# Editing a minibinder against a fimbrial protein

The target was a fimbrial protein from Enterobacteriaceae. Proteins of this kind build the hair-like fibres that bacteria use to attach to surfaces.

Target sequence: MKKKLLLLLCIGWTFSAFAHDGTVNISGMIQNQTCTVAQESIDQTVSLGDIDSRQLSNIGAVSSAVAFVIDLQNCSSVTKGVSFTFSGSVDGDNSDLLALSDEAGSASGLGIAIKDDDSTLIPLNKASKDYAIDPSQADNRLVFYAQYMATSTNVTAGTANGTATFSLTYQ

The site was a groove between two of the target's strands, one running roughly from Asp43 to Ser47 and the other from Gly162 to Tyr170. Hydrophobic residues lined it, including Val46, Phe68, Phe86, Ile112 and Phe166.

Starting sequence of the 64-residue minibinder: QKEFDDDDDLDLLPYYEDLEGYIVFANDKSSPEEIKKLKKKAKKMLKEKKKKLKKRREKRKKKQ

This is the structural model for those sequences.
């Protein structure tokens, strides 16, 4: 008979109802402009390809640019624009560039340039231009570029890695 | 006599900064082990930055 199945269903349902007996003691200060960074954008790895020393033979010479996206989701209806700050250790010869990790076998004489969607350099530790946000869209996909940039005429091959954190500043 | 409330000023400050993530840049010479180390470093940097922001906000609340 099916009476035993009904008892199991009732017990399961009563325990899933969580009483919010913990009061939310959050202060009432909520920012008017907010977005959620997509999970896929929170911890990215961007491959910049190999170093070609012939391409990087002059100070300021660059490798091929590689695009990456930061996806902003469910922006509040009052969100108009956002700027980004990429933070990390700066290159010793060009403070606009992200420094490479300093390990044995690392490439030398170059740093990592991060650029906006107009291909304009975003100096490390400084705010980008404002990107326009359309809050009526579920996703605002913001495009950036990264590439190596020579800081010396004597670029040496090797591992060429770097890490940056990013934060958003709303308009 | 003081009529202003410092709490209002503190509650308004740095409320535009939101959400942090990290990006690891790597070339073809990097092993999976090296990428794993870079990700650990990046997560540590984020954790430290969030900890500093939390301490700053707690200091402001204590002055209230």

The binder laid a strand along this groove, forming backbone hydrogen bonds with both edges. A loop then led into a helix that rested against target Asn161 and Thr165. All structures and binding effects here were predicted by computation, and none was measured experimentally.

In each trial, a script made an edit to the best design so far, called the working design, and the result was compared with that design.

## Trial 1: Tyr15Glu

With Tyr15Glu, predicted binding stayed about the same. Binder position 15 lay in the loop before the strand, where neither tyrosine nor glutamate kept a lasting contact with the target. That probably explains why trading an aromatic ring for a negative charge mattered so little. The edit was not kept.

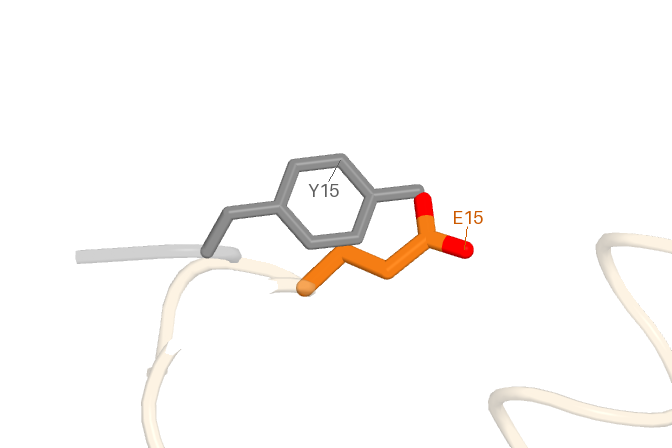
Tyr15Glu is shown with the old side chain gray and the new one orange, while target residues, blue in close-ups, are too distant to appear here. Here and below, any dashes link polar atoms that lie close in one sampled model; the description keeps to bonds found in a majority of the models.

## Trial 2: Tyr15Leu

Tyr15Leu also ranked about level with the working design and was set aside. Leucine offered a hydrophobic side chain, but like tyrosine it found no consistent partner on the target.

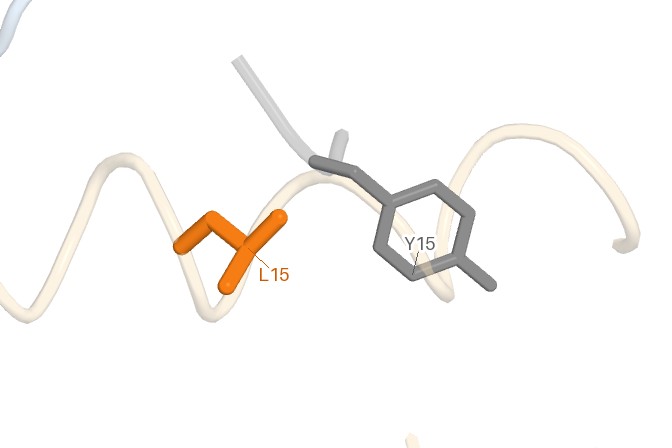
Tyr15Leu is shown close up, with no target residue near enough to draw.

## Trial 3: Phe25Ser

Phe25Ser made predicted binding far weaker. From the binder's strand, phenylalanine had reached into a pocket formed by target Val46, Leu48, Phe68, Leu98, Ile112, Ile114 and Ala146, while its backbone paired with target Gly162.

The serine variant could not be placed reliably on the target, so its contacts were unknown. A small polar side chain would probably leave this large, oily pocket unfilled. Phe25 stayed.

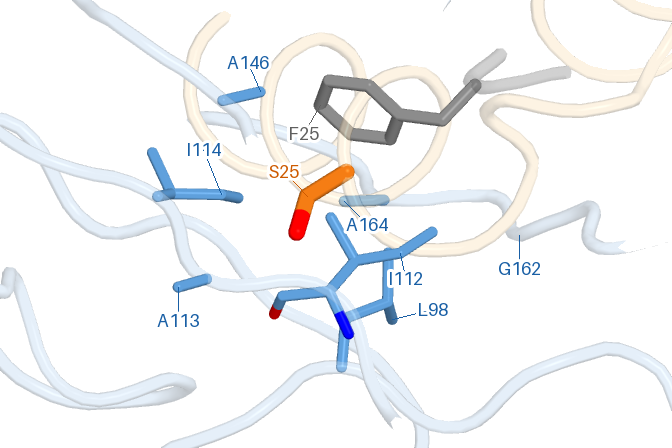
Phe25Ser is overlaid on the earlier pose, among target residues including Leu98, Ile112, Ile114 and Ala146.

## Trial 4: Pro14Ser

The predicted effect of Pro14Ser was neutral. Neither residue engaged the target consistently from this binder loop. Serine allows the backbone more freedom than proline, so stiffness here appeared unimportant. The working design was unchanged.

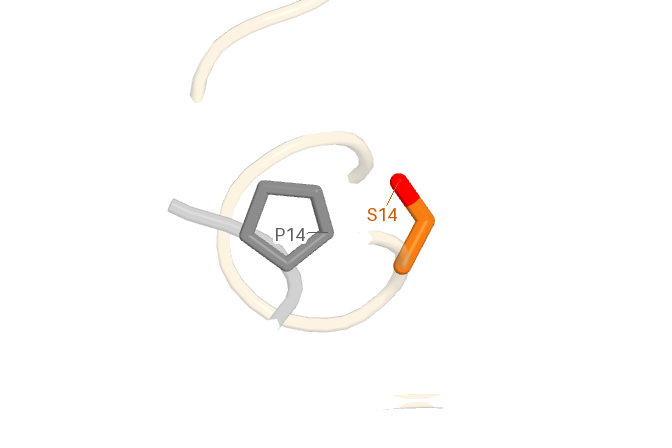
Pro14Ser is shown with no target residue within drawing range.

## Trial 5: Leu19Ala

Leu19Ala ranked far worse and was discarded. Leucine, on the binder's strand, had only grazed target Phe166 and Ser167, yet with alanine no dependable bound arrangement emerged. Those light contacts did not explain so large a loss. Leucine's bulk or its greater preference for strands may have helped hold this segment in place.

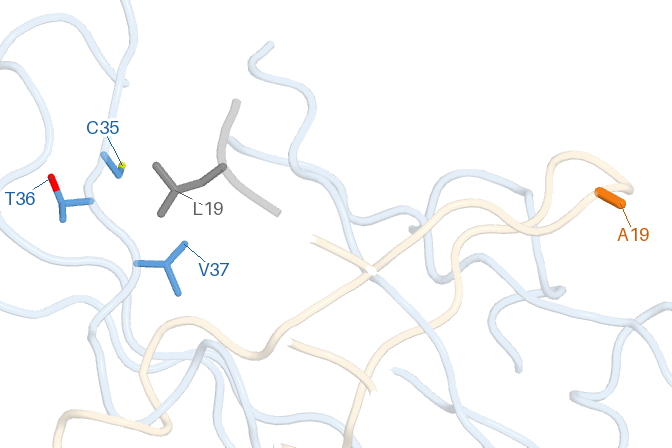
Leu19Ala is overlaid on the earlier pose beside target Cys35, Thr36 and Val37.

## Trial 6: Asp18Glu

Predicted binding was essentially unchanged by Asp18Glu. In the binder's strand, aspartate had made a backbone hydrogen bond with target Leu168, whereas glutamate only brushed Ser167 and Leu168. The edit preserved the charge, and the looser local contact carried no evident cost. The working design kept aspartate.

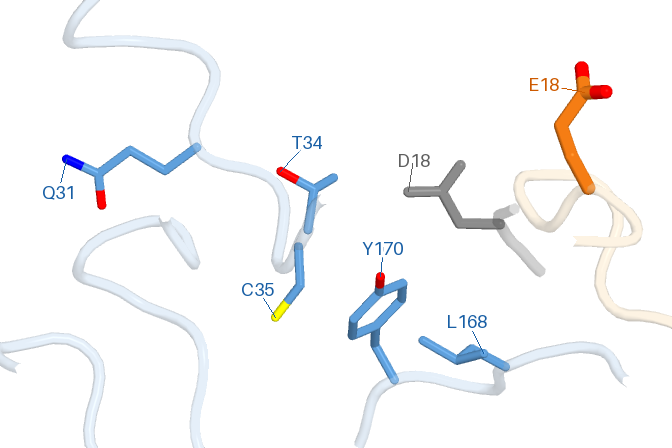
Asp18Glu appears with target Gln31, Thr34, Cys35, Leu168 and Tyr170.

## Trial 7: Asn27Val

Asn27Val had a strongly negative predicted effect. In the loop just past the binder's strand, asparagine had nestled against target Tyr148, Thr159 and Ala160 and hydrogen-bonded to the backbone of Gly158 and Ala160.

Valine still touched Tyr148 and Ala160 and kept a backbone hydrogen bond to target Asn161, but its side chain could not replace the amide's bonds. Nearby, binder Lys29 lost contact with target Gly158 and Thr159, and binder Asp28 exchanged its packing against target Asp50 for a hydrogen bond to the Gly49 backbone. The amide had probably anchored this loop, and Asn27 was retained.

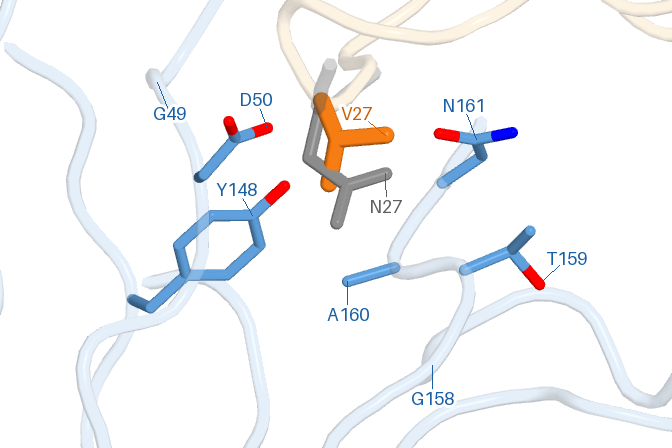
Asn27Val is shown among target residues including Tyr148, Gly158, Thr159, Ala160 and Asn161.

## Trial 8: Val24Gln

With Val24Gln, predicted binding was weaker. Both residues paired the binder's strand with the backbone of target Gln44 and Val46, and both leaned on target Thr45. Glutamine added a hydrogen bond to target Thr163. Elsewhere, binder Lys39 gained a salt bridge with target Asp43, while binder Glu17 stopped packing against target Ser167.

The new polar contacts may not have repaid the cost of shedding water, and valine's branched side chain generally suits a strand better. The edit was dropped.

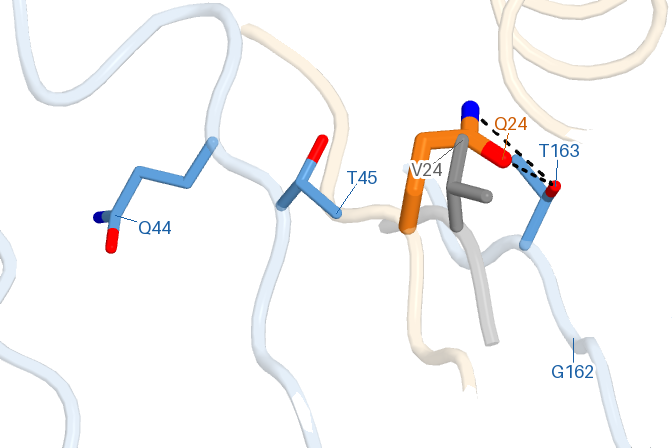
Val24Gln appears beside target Gln44, Thr45, Gly162 and Thr163.

## Trial 9: Lys41Gly

Lys41Gly left the ranking about where it was. This position in the binder's helix had no persistent target contact before or after, although binder Lys49 picked up a hydrogen bond to target Thr165. Glycine tends to destabilize helices, but no net penalty appeared here. Lys41 remained.

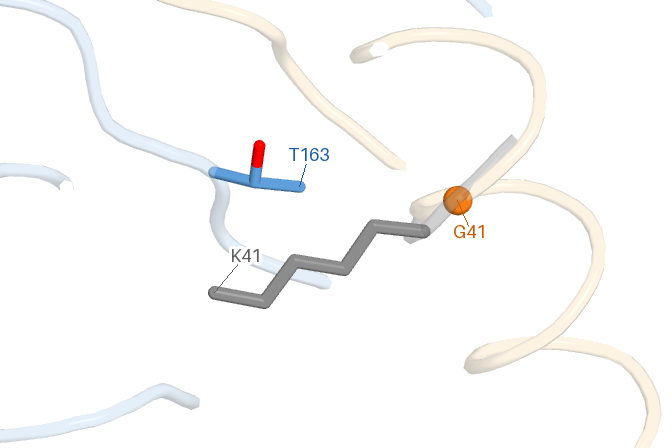
Lys41Gly is shown with target Thr163.

## Trial 10: Asp28Val

Asp28Val had no clear predicted effect. In the binder's loop, aspartate had rested against target Gly49 and Asp50, bringing negative charges close together. Valine kept the packing, removed the charge and added a backbone hydrogen bond with Gly49. The apparent repulsion may have been mild, perhaps screened by water. The edit was not adopted.

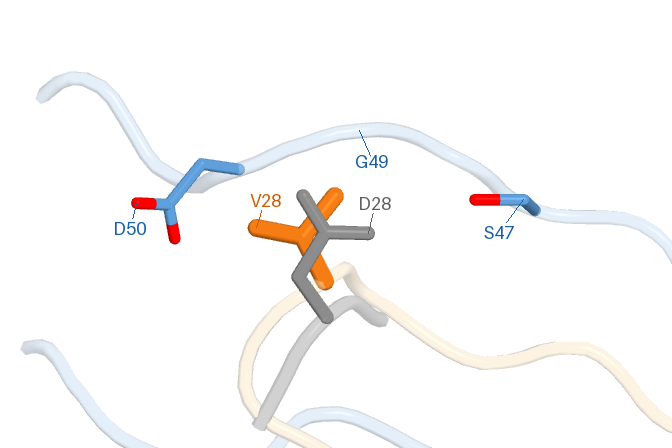
Asp28Val appears next to target Ser47, Gly49 and Asp50.

## Trial 11: Ile23Thr

Predicted binding was far weaker after Ile23Thr. Isoleucine had pointed from the binder's strand into a cluster of target Val46, Phe68, Phe86 and Phe166, with its backbone bonded to target Ala164. The threonine variant's position on the target was too uncertain to interpret.

Threonine shares isoleucine's branching near the backbone, but is smaller and carries a hydroxyl group. This part of the groove therefore seemed to need hydrophobic bulk. Ile23 was kept.

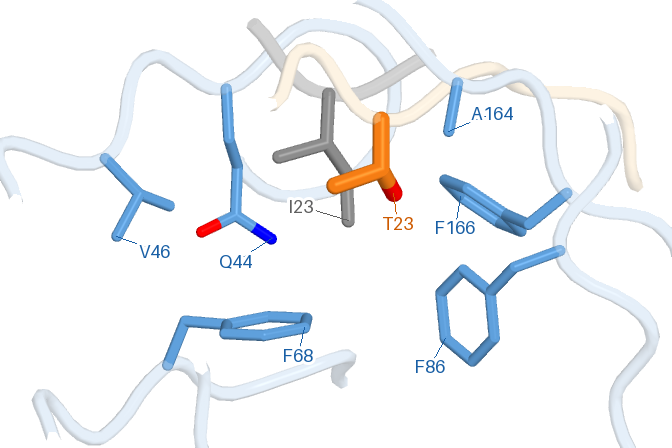
Ile23Thr is overlaid on the earlier pose, with target residues including Val46, Phe68, Phe86 and Phe166.

## Trial 12: Tyr15His

Tyr15His ranked much like the working design and was not carried forward. Histidine formed a hydrogen bond to the backbone of target Tyr170, where the binder's tyrosine had lacked a stable contact. Together with the glutamate and leucine results, this suggested that the loop position contributed little, even when it reached the target.

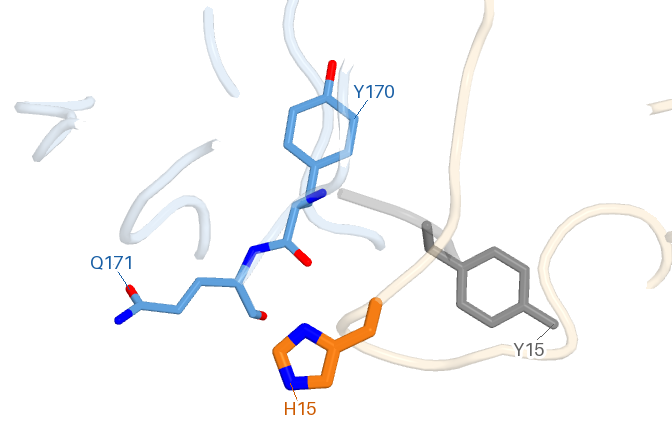
Tyr15His is shown near target Tyr170 and Gln171.

## Trial 13: Glu20Gly

Glu20Gly made predicted binding stronger. Glutamate, in the binder's strand, had made only glancing contact with target Ile42, Phe166 and Ser167. Glycine formed a backbone hydrogen bond with Phe166.

Glycine is usually a poor strand former, but removing the side chain may have let the backbone settle closer to the target's strand. The Glu20Gly variant became the working design.

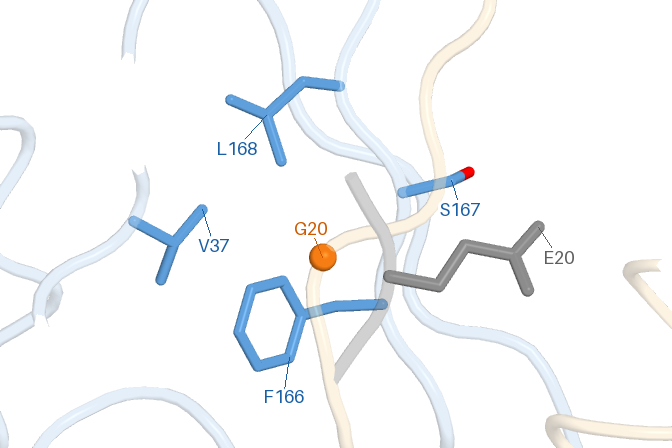
Glu20Gly appears with target Val37, Phe166, Ser167 and Leu168.

## Trial 14: Tyr16Ser

Against the new working design, Tyr16Ser ranked about the same. At the start of the binder's strand, tyrosine had lain against target Thr169 and Tyr170 and hydrogen-bonded to the latter's backbone. Serine only skimmed target Leu168, Thr169 and Tyr170. Packing at this end of the groove thus seemed dispensable, but with no gain from the edit, Tyr16 stayed.

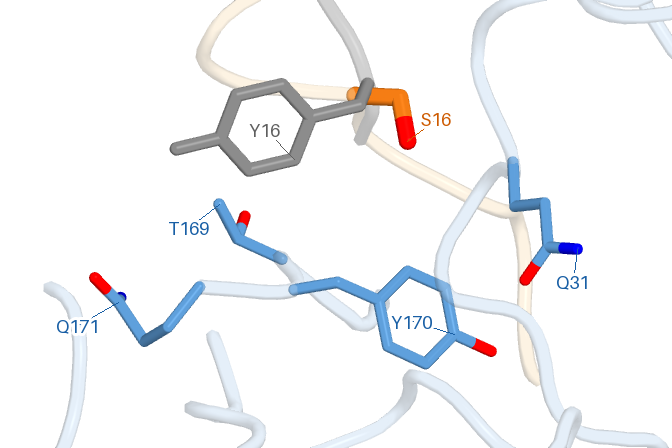
Tyr16Ser is shown beside target Gln31, Thr169, Tyr170 and Gln171.

## Trial 15: Asp28Phe

Asp28Phe produced no appreciable change in predicted binding. Like valine earlier, phenylalanine removed the binder's negative charge beside target Asp50, packed against Gly49 and Asp50, and made a backbone hydrogen bond with Gly49. With neither hydrophobic replacement helping, the charge pairing was unlikely to be limiting the design. The edit was left out.

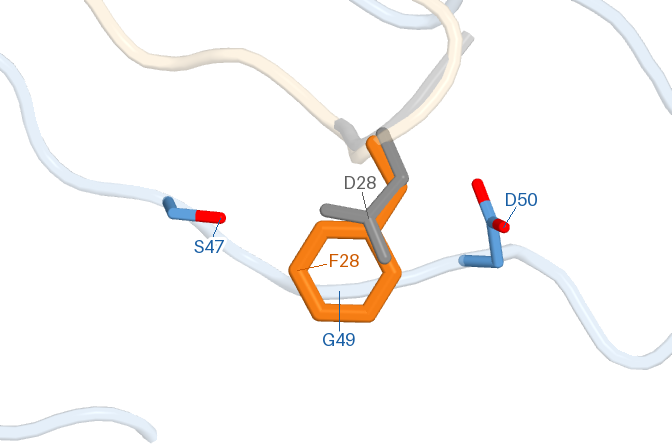
Asp28Phe appears with target Ser47, Gly49 and Asp50.

## Trial 16: Lys39Leu

The predicted effect of Lys39Leu was negative. From the binder's helix, lysine had only just reached target Thr45, and leucine made no sustained contact. Binder Tyr15 gained packing against target Thr169. These small shifts did not account for the decline, though leucine may have been less suited to a position exposed to water. Lys39 was retained.

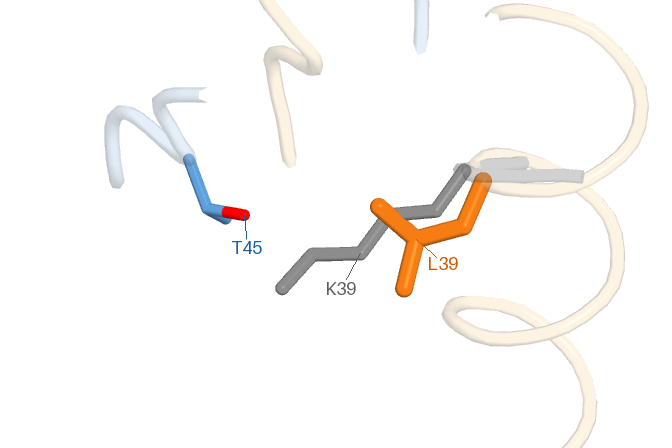
Lys39Leu is shown with target Thr45.

## Trial 17: Lys49Glu

Lys49Glu ranked better and was carried forward. In the binder's helix, lysine had hydrogen-bonded to target Ser87, whereas glutamate lay against target Thr165. Binder Leu38 and Ala42 also gained packing against target Thr163, and binder Tyr16 paired its backbone with target Tyr170. Binder Glu17 lost its hydrogen bond and packing with target Ser167.

No new salt bridge appeared, so the benefit of reversing the charge may have come from a better seating of the helix and strand.

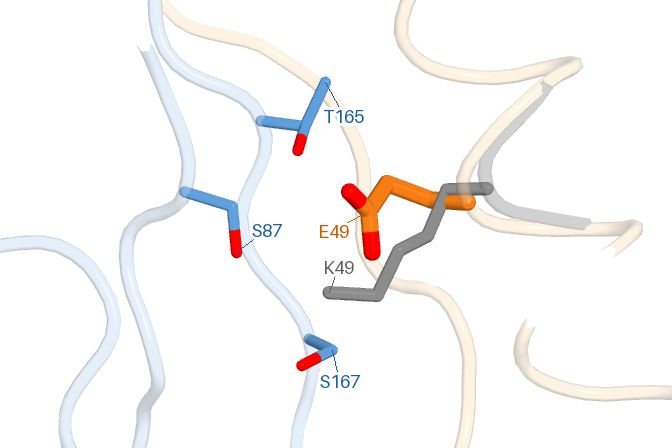
Lys49Glu appears beside target Ser87, Thr165 and Ser167.

## The final design: Glu20Gly/Lys49Glu

The best design overall carried Glu20Gly/Lys49Glu. It ranked far better than the starting design, and its interface was predicted with confidence.

Final sequence: QKEFDDDDDLDLLPYYEDLGGYIVFANDKSSPEEIKKLKKKAKKMLKEEKKKLKKRREKRKKKQ

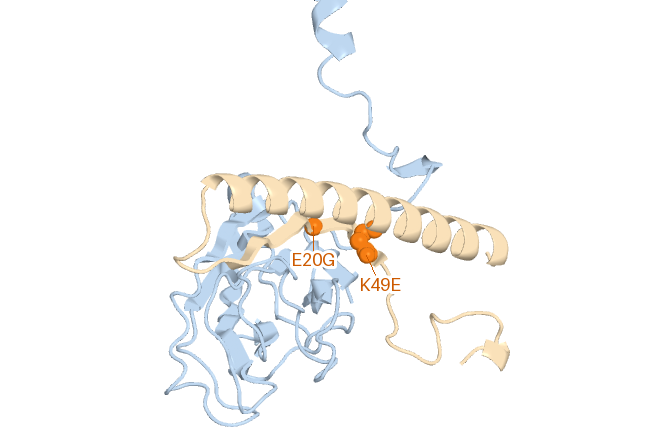
The whole final complex is shown with the target pale blue, the binder pale orange and the Glu20Gly/Lys49Glu changes as orange spheres.

## What this target wanted from a binder

The predictions favored a strand that paired with both edges of the groove and filled it with large hydrophobic side chains, Ile23 and Phe25 in this binder. They also favored leucine at binder position 19, for unclear reasons, valine at 24, and an asparagine at 27 whose amide could reach the backbone of target Gly158 and Ala160. Glycine was preferred to glutamate at binder position 20, beside target Phe166, and glutamate to lysine at 49, where the helix met target Thr165.

The edits to avoid, by these predictions, were smaller polar residues at binder positions 23 and 25, alanine at 19, glutamine at 24, and hydrophobic replacements such as valine at 27 or leucine at 39. Binder positions 14, 15, 16, 18, 28 and 41 tolerated the edits tried, but added contacts there brought no clear predicted gain. The favored design kept the groove filled, the strand closely paired and the following loop anchored by hydrogen bonds.